# A nanobody against a Dabb family protein from Actinomycetes

Target sequence: MSIRHIVLFKFRSGVTWADPRVAEAARMSKSHGQHIDEIQEWWAGPDVYRRDNSYDFAVMGLFADHDALSRYQAHPHHQKGTVLWRELATWIVLDLDEERARQETS

Starting nanobody, numbered sequentially along the chain: QVQLQESGGGLVQAGGSLRLSCAGSGRISSNSLVAWFRQAPGKEREFVSSIDLLRGKTVYRDSVKGRFTIARDNAANAVYLQMNSLKPEDTAVYYCAAFDFDTLELYWGQGTQVTVSS

Predicted structure:
Amino acid sequence: MSIRHIVLFKFRSGVTWADPRVAEAARMSKSHGQHIDEIQEWWAGPDVYRRDNSYDFAVMGLFADHDALSRYQAHPHHQKGTVLWRELATWIVLDLDEERARQETS
Amino acid sequence: QVQLQESGGGLVQAGGSLRLSCAGSGRISSNSLVAWFRQAPGKEREFVSSIDLLRGKTVYRDSVKGRFTIARDNAANAVYLQMNSLKPEDTAVYYCAAFDFDTLELYWGQGTQVTVSS
């Protein structure tokens, strides 16, 4: 069962895209796709519409199974990203069954 | 390619006012966030205020709410920070920054000194 991993980040009070720590954290998160073999597909980027209920940044990944996702979460490169984000944002996570979610929309 | 330049800093007595301006060498995209930061000697750079040029939302550090106003200059390619009721603790170098959501580029100005004497 392939896992679609989705994370939405909300900046803490006083944190903006003009903060250089945010740029560093976003670059680190974006680079996970090139440093973590378990990642099959990788997407990271800011919200560009900025509604009142928008989050600020998101990552999305595809993993072959739960074990691959677990190895990703424990990977040192991922942990570097988590350390950077912890002071800058809170986040929420959603992990979908890729095959079932795709069938429901087609 | 935007280059930012701050202006309007100087020496002022407590209770006085200054207006800082952040001007771009080229057009600042309407899909940008413009922010002011400040750094006092021996302290870390801290957020002061921001304006989202697309959505119009403004944010202020709690200690400057009601005293400082950030706005876009309608006639110029600039954003200003109106600083009223200035206090000695507002003394710092003020920097503007702009983040362009279309290019994902962050730009900094060189800073302008604000000194508030008692």

Every structure and every effect on binding described here is predicted by computation, not measured.

## CDR2 and CDR3 at the target's Arg50 and Trp17

The first mutant, D52R in CDR2, is predicted to impair binding relative to the starting design, which serves as the reference. The binder's Asp52 lies against the target's Arg50 and forms a salt bridge with it. An arginine here would set positive charge against positive charge, a likely reason the mutant cannot be placed reliably on the target.

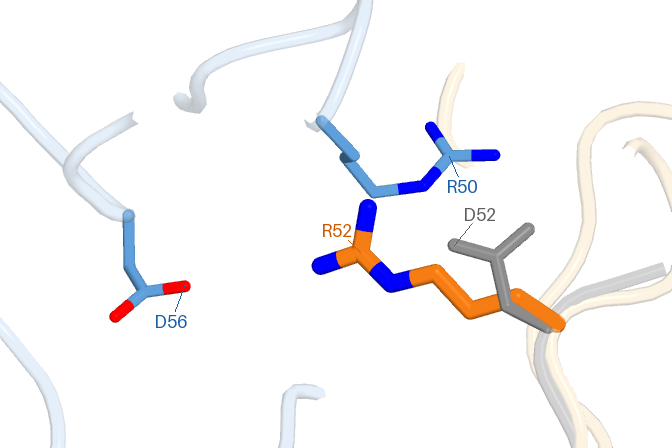
D52R overlaid on the reference pose near target Arg50 and Asp56, with the old side chain in gray, the new one in orange and target residues in blue. Here and below, any dashes link polar atoms that lie close in one sampled model; the text goes by what most predictions agree on, which may be fewer bonds.

With F101R, in CDR3, predicted affinity falls. The binder's Phe101 touches both Trp17 and Arg50 of the target, and an aromatic ring suits an indole and a guanidinium group alike. The mutant has no dependable pose, perhaps because it gives up the ring and brings a like charge near Arg50.

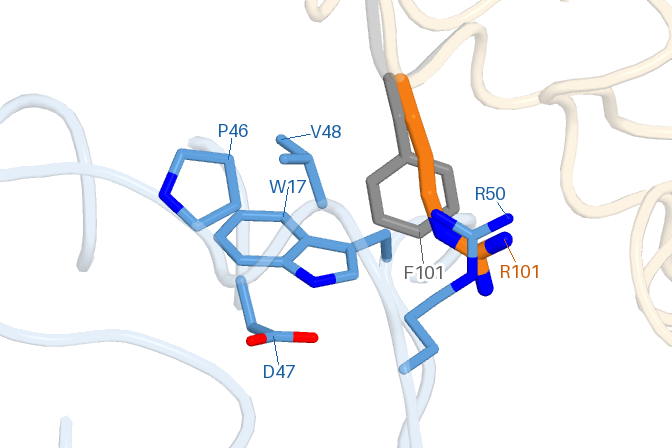
F101R overlaid on the reference pose, with target Trp17, Pro46, Asp47, Val48 and Arg50.

F99I, also in CDR3, is expected to hurt. The binder's Phe99 rests against the target's Trp17. Isoleucine is hydrophobic too, yet the placement of the nanobody becomes uncertain, so a greasy side chain is apparently no guarantee here.

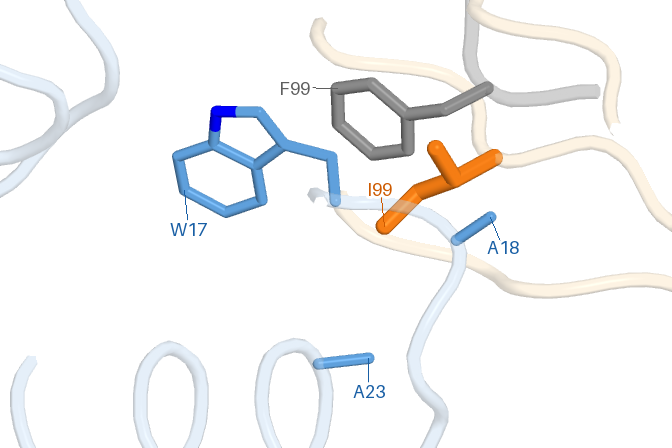
F99I beside target Trp17, Ala18 and Ala23.

The modelled interaction gets weaker with D52L. Leucine is close to aspartate in shape but cannot make the salt bridge to the target's Arg50, and no trustworthy complex emerges. This suggests that the charge matters in itself, beyond simply avoiding repulsion.

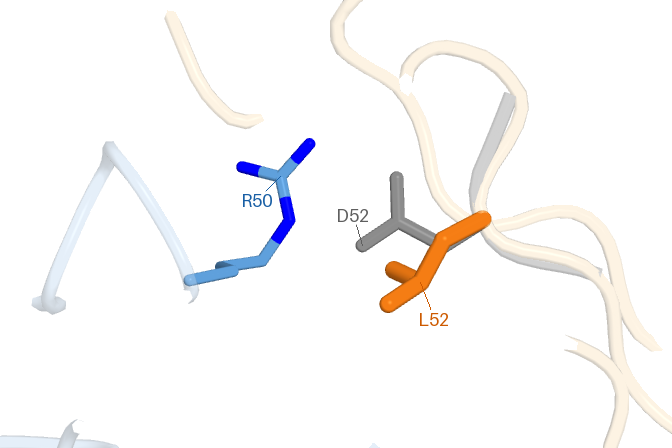
D52L overlaid on the reference pose next to target Arg50.

D52M also reduces predicted binding. Methionine is flexible and could in principle lie along the target's Arg50, but it offers no counter-charge, and the pose is again unresolved.

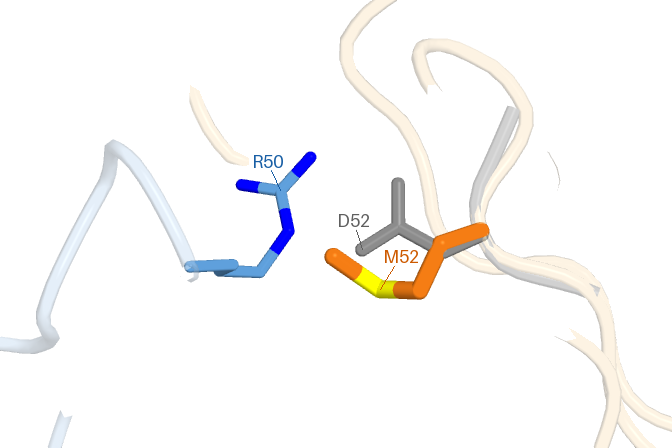
D52M and target Arg50, shown in the reference pose.

F99V leaves predicted binding about unchanged. The binder's Val99 still reaches the target's Trp17, and its Leu104 now touches that tryptophan as well, which may make up for the missing ring. The contacts do not explain why valine is tolerated when isoleucine is not. With no clear gain, the reference keeps Phe99.

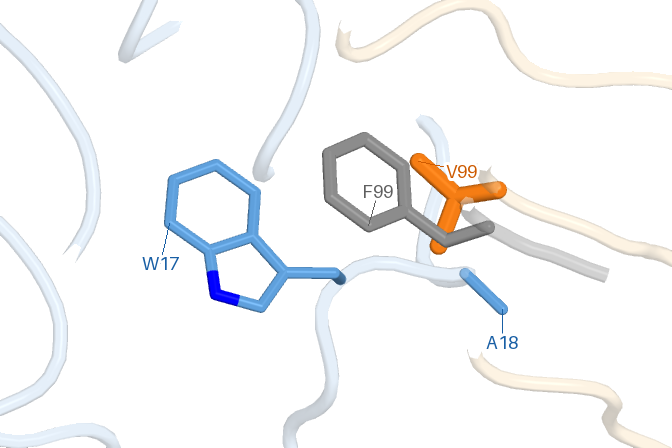
F99V beside target Trp17 and Ala18.

## CDR1 and CDR3 along the same surface

N31Q, in CDR1, is predicted to impair binding. The binder's Asn31 hydrogen-bonds to the target's Arg50. Glutamine carries the same amide one carbon farther out, yet the mutant finds no convincing pose, which suggests the bond depends on the reach of the side chain.

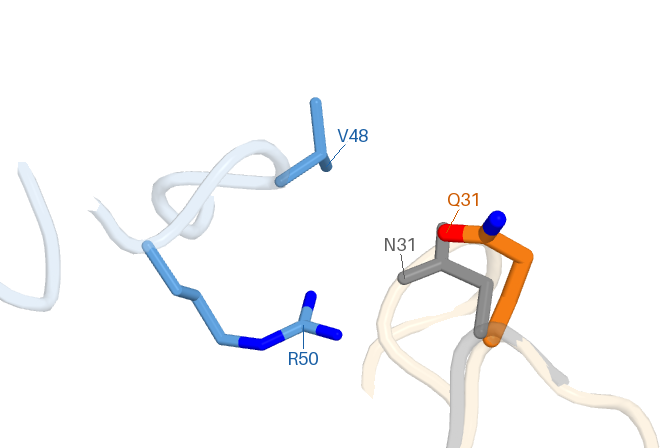
N31Q overlaid on the reference pose near target Val48 and Arg50.

Predicted affinity falls with F99L. Leucine replaces the ring that meets the target's Trp17, and the model can no longer seat the nanobody with confidence. Since the smaller valine is tolerated, lost volume alone cannot be the cause.

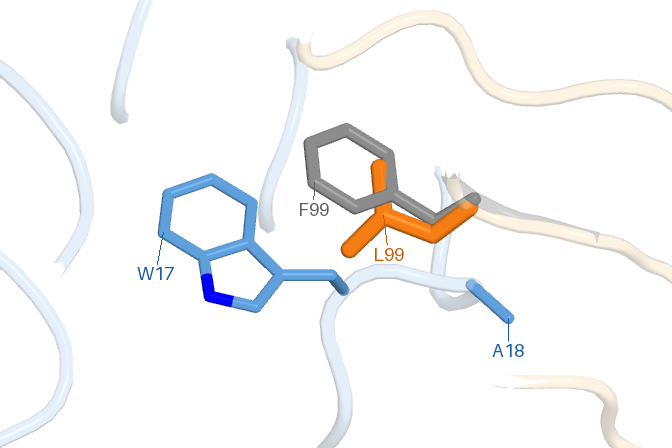
F99L in the reference pose, with target Trp17 and Ala18.

N31R is expected to hurt as well. It swaps the amide that hydrogen-bonds to the target's Arg50 for a long, positive side chain, and the binding mode becomes doubtful. Excess length could account for both edits at this position, with repulsion perhaps adding to it here.

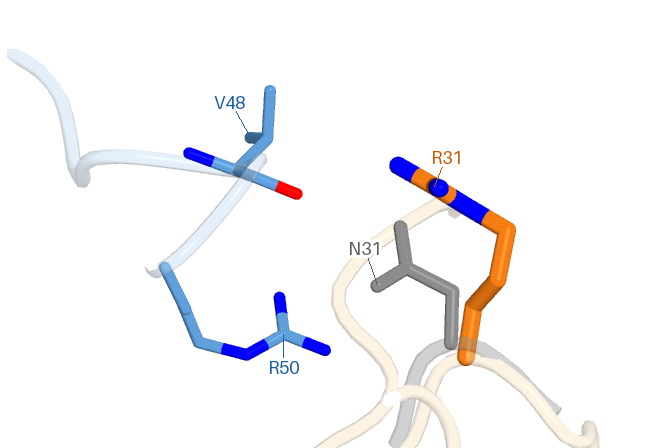
N31R overlaid on the reference pose near target Val48 and Arg50.

With F101V, the modelled interaction gets weaker. Valine is probably too short to span the target's Trp17 and Arg50 as the phenyl ring does, though the mutant's pose is too uncertain to show this.

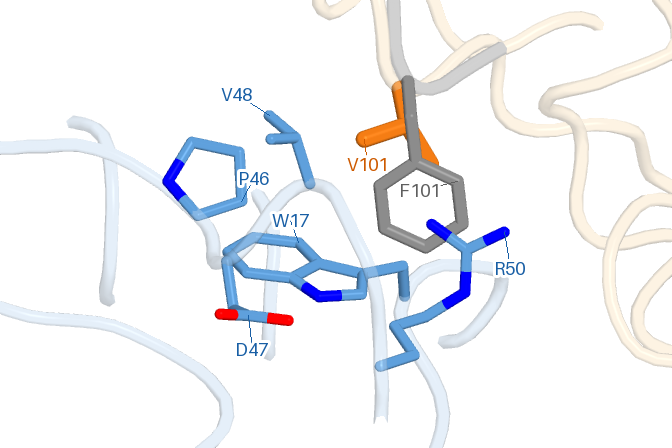
F101V among target Trp17, Pro46, Asp47, Val48 and Arg50.

L104M, in CDR3, makes essentially no difference to predicted binding. The binder's Leu104 leans on the target's Pro46, and methionine keeps that contact. Either nonpolar side chain seems adequate against the proline ring, and the reference retains leucine.

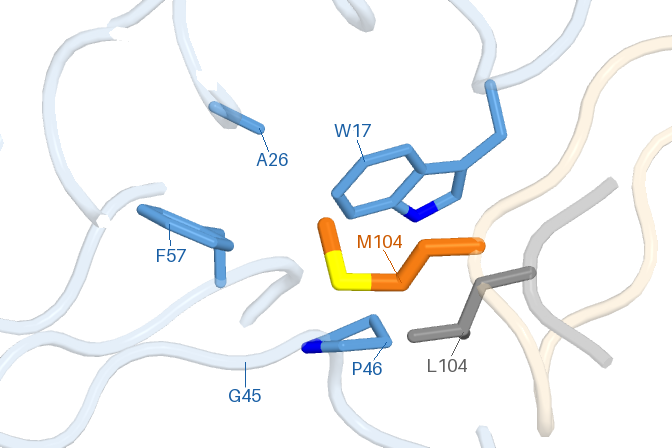
L104M with target Trp17, Ala26, Gly45, Pro46 and Phe57.

D52Y reduces predicted binding. A tyrosine could stack against the target's Arg50, but it is bulky and neutral, and the mutant has no reliable placement. An aromatic ring appears to be no substitute for the salt bridge.

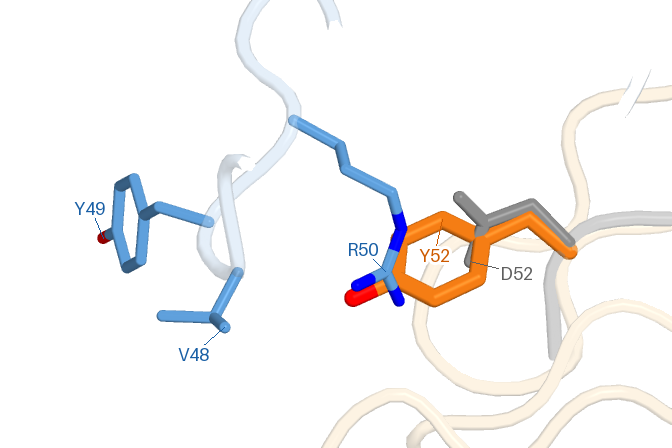
D52Y overlaid on the reference pose, with target Val48, Tyr49 and Arg50.

F101L is predicted to impair binding. Leucine restores some of the bulk that valine lacks, but still gives no credible complex. Taken together, the edits at the binder's position 101 suggest that a flat aromatic face is what fits between the target's Trp17 and Arg50.

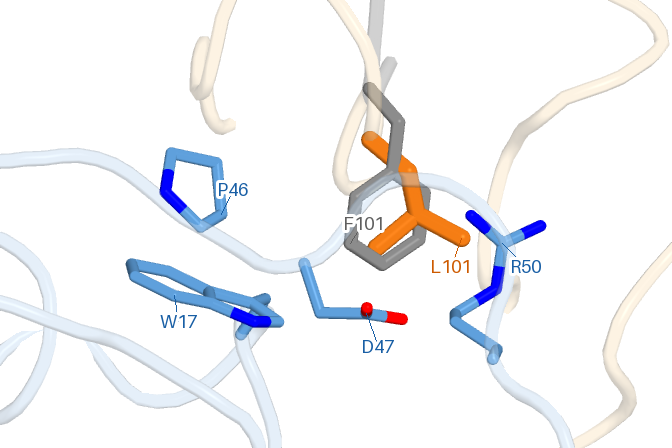
F101L in the reference pose among target Trp17, Pro46, Asp47 and Arg50.

## CDR2 and the target's loop from Val48 to Asp52

With R55Y, in CDR2, predicted affinity rises. The binder's Arg55 hydrogen-bonds to the backbone of the target's Arg50. Tyrosine bonds to the backbone of Val48 instead and lies along Val48, Tyr49 and Arg50, while the binder's Lys57 gains a salt bridge to the target's Asp52. The benefit plausibly comes from covering more of the loop while removing a positive charge near Arg50. This mutant becomes the reference.

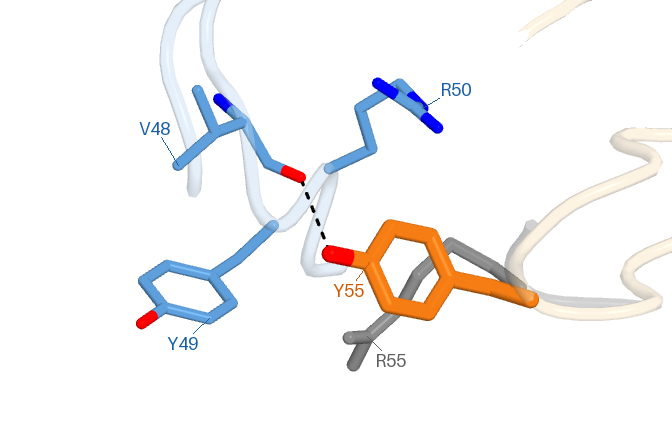
R55Y against target Val48, Tyr49 and Arg50, with the previous binder overlaid on the mutant's pose.

D52I, made on this new reference, is expected to hurt badly. The binder's Asp52 still pairs with the target's Arg50, and with isoleucine in its place the pose cannot be established. Tyr55 evidently does not make the salt bridge dispensable.

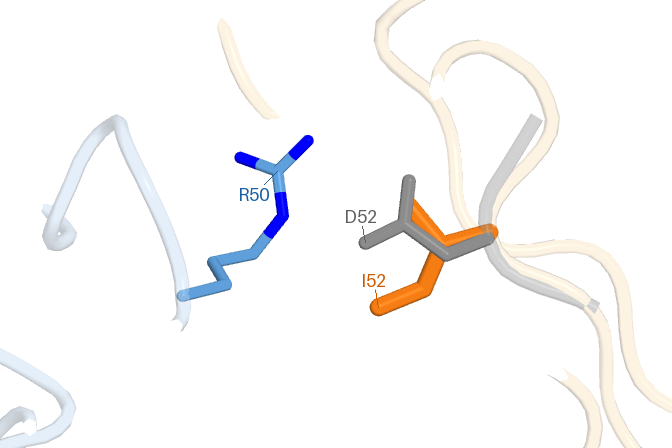
D52I overlaid on the reference pose next to target Arg50.

## CDR1 at the target's Trp17 loop

L33Y, in CDR1, is predicted to improve binding. In the reference, the binder's Leu33 contacts the target's Trp17, and tyrosine does the same, presumably with a broader face for the indole. Elsewhere, the binder's Lys57 settles against the target's Arg50, its Leu104 reaches the target's Arg27, and its framework Trp108 hydrogen-bonds to the backbone of the target's Ala18.

In exchange, the binder's Asn31 loses its hydrogen bond to Arg50, and its Tyr55 loses both the bond to Val48 and the contact with Tyr49. The gain may therefore reflect a shift of the whole interface as much as the new ring. Tyr33 joins Tyr55 in the reference.

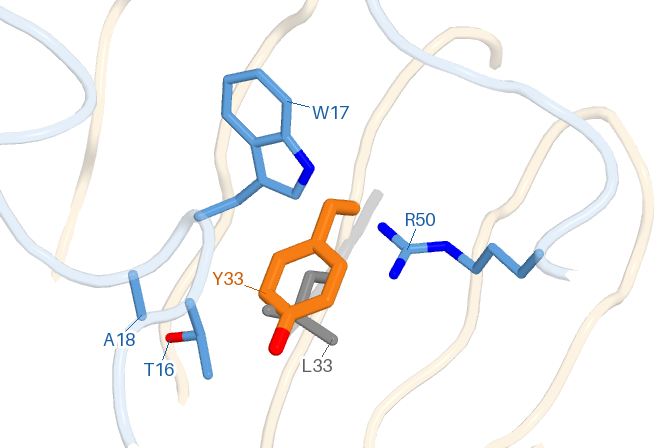
L33Y with target Thr16, Trp17, Ala18 and Arg50.

## Charged side chains in CDR2 and CDR3

The modelled interaction gets weaker with K57E, in CDR2. The binder's Lys57 lies against the target's Arg50, whereas glutamate only grazes Val48 and Tyr49. An acid might look attractive near an arginine, but this one forms no salt bridge. It also cannot pair with the target's Asp52, as the lysine does in the R55Y mutant.

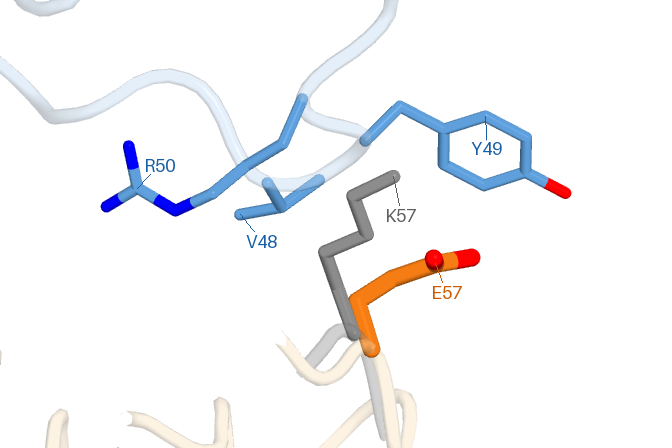
K57E near target Val48, Tyr49 and Arg50.

## CDR3 and the target's helix from Pro20 to Lys30

F99G sharply reduces predicted binding. In the current reference, the binder's Phe99 touches the target's Ala23 as well as Trp17. Glycine removes the side chain altogether, probably leaving a gap and loosening CDR3, and no well-defined complex results.

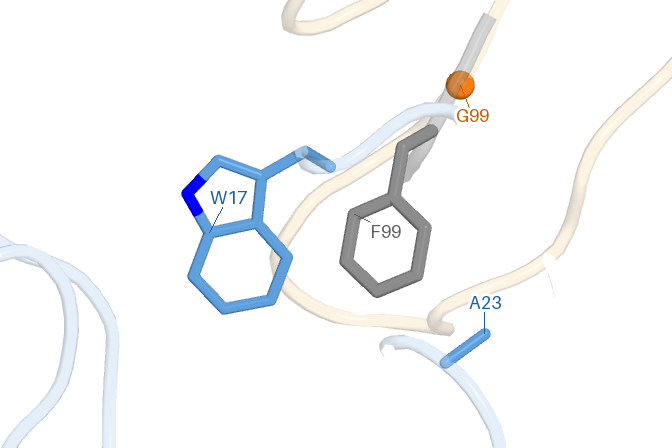
F99G beside target Trp17 and Ala23.

With E105D, in CDR3, predicted affinity rises substantially. The binder's Glu105 only brushes the target's Arg27, and so does aspartate, so the local contacts do not explain the effect. The differences lie elsewhere: the binder's Asn31 regains its hydrogen bond to the target's Arg50, Tyr55 regains its bond to the Val48 backbone, and Tyr33 now touches the target's Thr16, while Lys57 comes away from Arg50. The shorter acid may let CDR3 sit in a way that suits the other loops. The edit is carried forward.

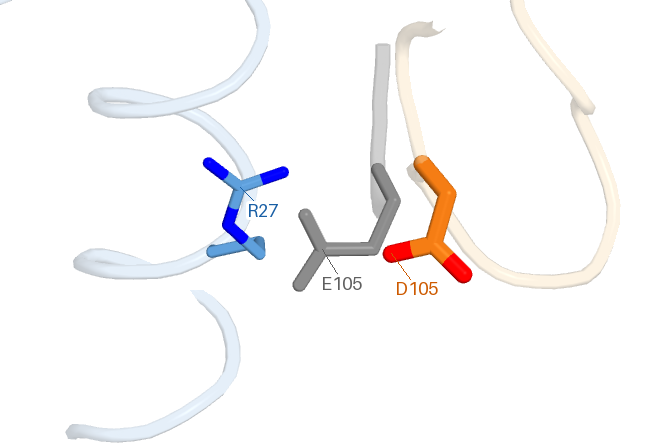
E105D near target Arg27.

## The resulting interface

The best design of the run is L33Y/R55Y/E105D. Its predicted binding is much improved over the start, and its interface is modelled with confidence.

Final nanobody: QVQLQESGGGLVQAGGSLRLSCAGSGRISSNSYVAWFRQAPGKEREFVSSIDLLYGKTVYRDSVKGRFTIARDNAANAVYLQMNSLKPEDTAVYYCAAFDFDTLDLYWGQGTQVTVSS

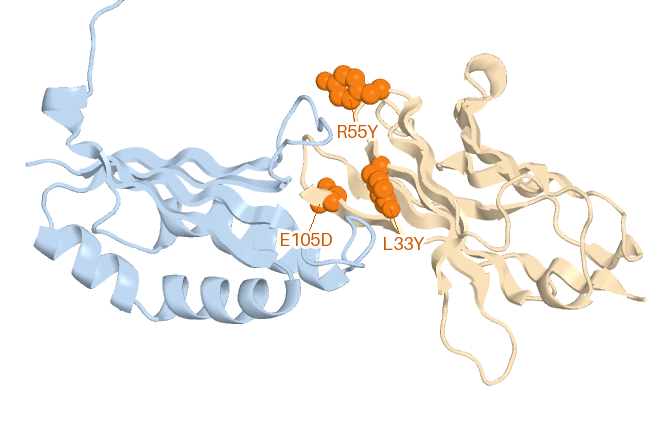
The whole final complex, with the target in pale blue, the binder in pale orange and the side chains that differ from the start as orange spheres.

The predictions favor a binder organized around the target's Arg50 and Trp17. For Arg50, that means an aspartate at binder position 52 for the salt bridge and a short amide, Asn31, for the hydrogen bond. Along the same target loop, the binder's Tyr55 covers Val48 to Arg50 and bonds to the backbone, while its Lys57 pairs with the target's Asp52.

Around Trp17, the predictions favor aromatic rings on the binder: Tyr33 over the target's Thr16 to Ala18, Phe101 spanning Trp17, Pro46 and Arg50, and Phe99 against Trp17 and Ala23. Binder position 104 suits a nonpolar side chain, and in the final design its leucine meets the target's Pro46 and the helix at Ala26, Arg27 and Lys30. Valine at 99 and methionine at 104 are tolerated in the starting design. The binder's Phe37, Leu106 and Trp108 cover the target's Ala18, although no edit tests them. Aspartate is favored over glutamate at 105, apparently for indirect reasons.

In the binder, the predictions argue against neutral or positive replacements for Asp52, longer side chains at 31, loss of the ring at 101, glutamate at 57, and isoleucine, leucine or glycine at 99.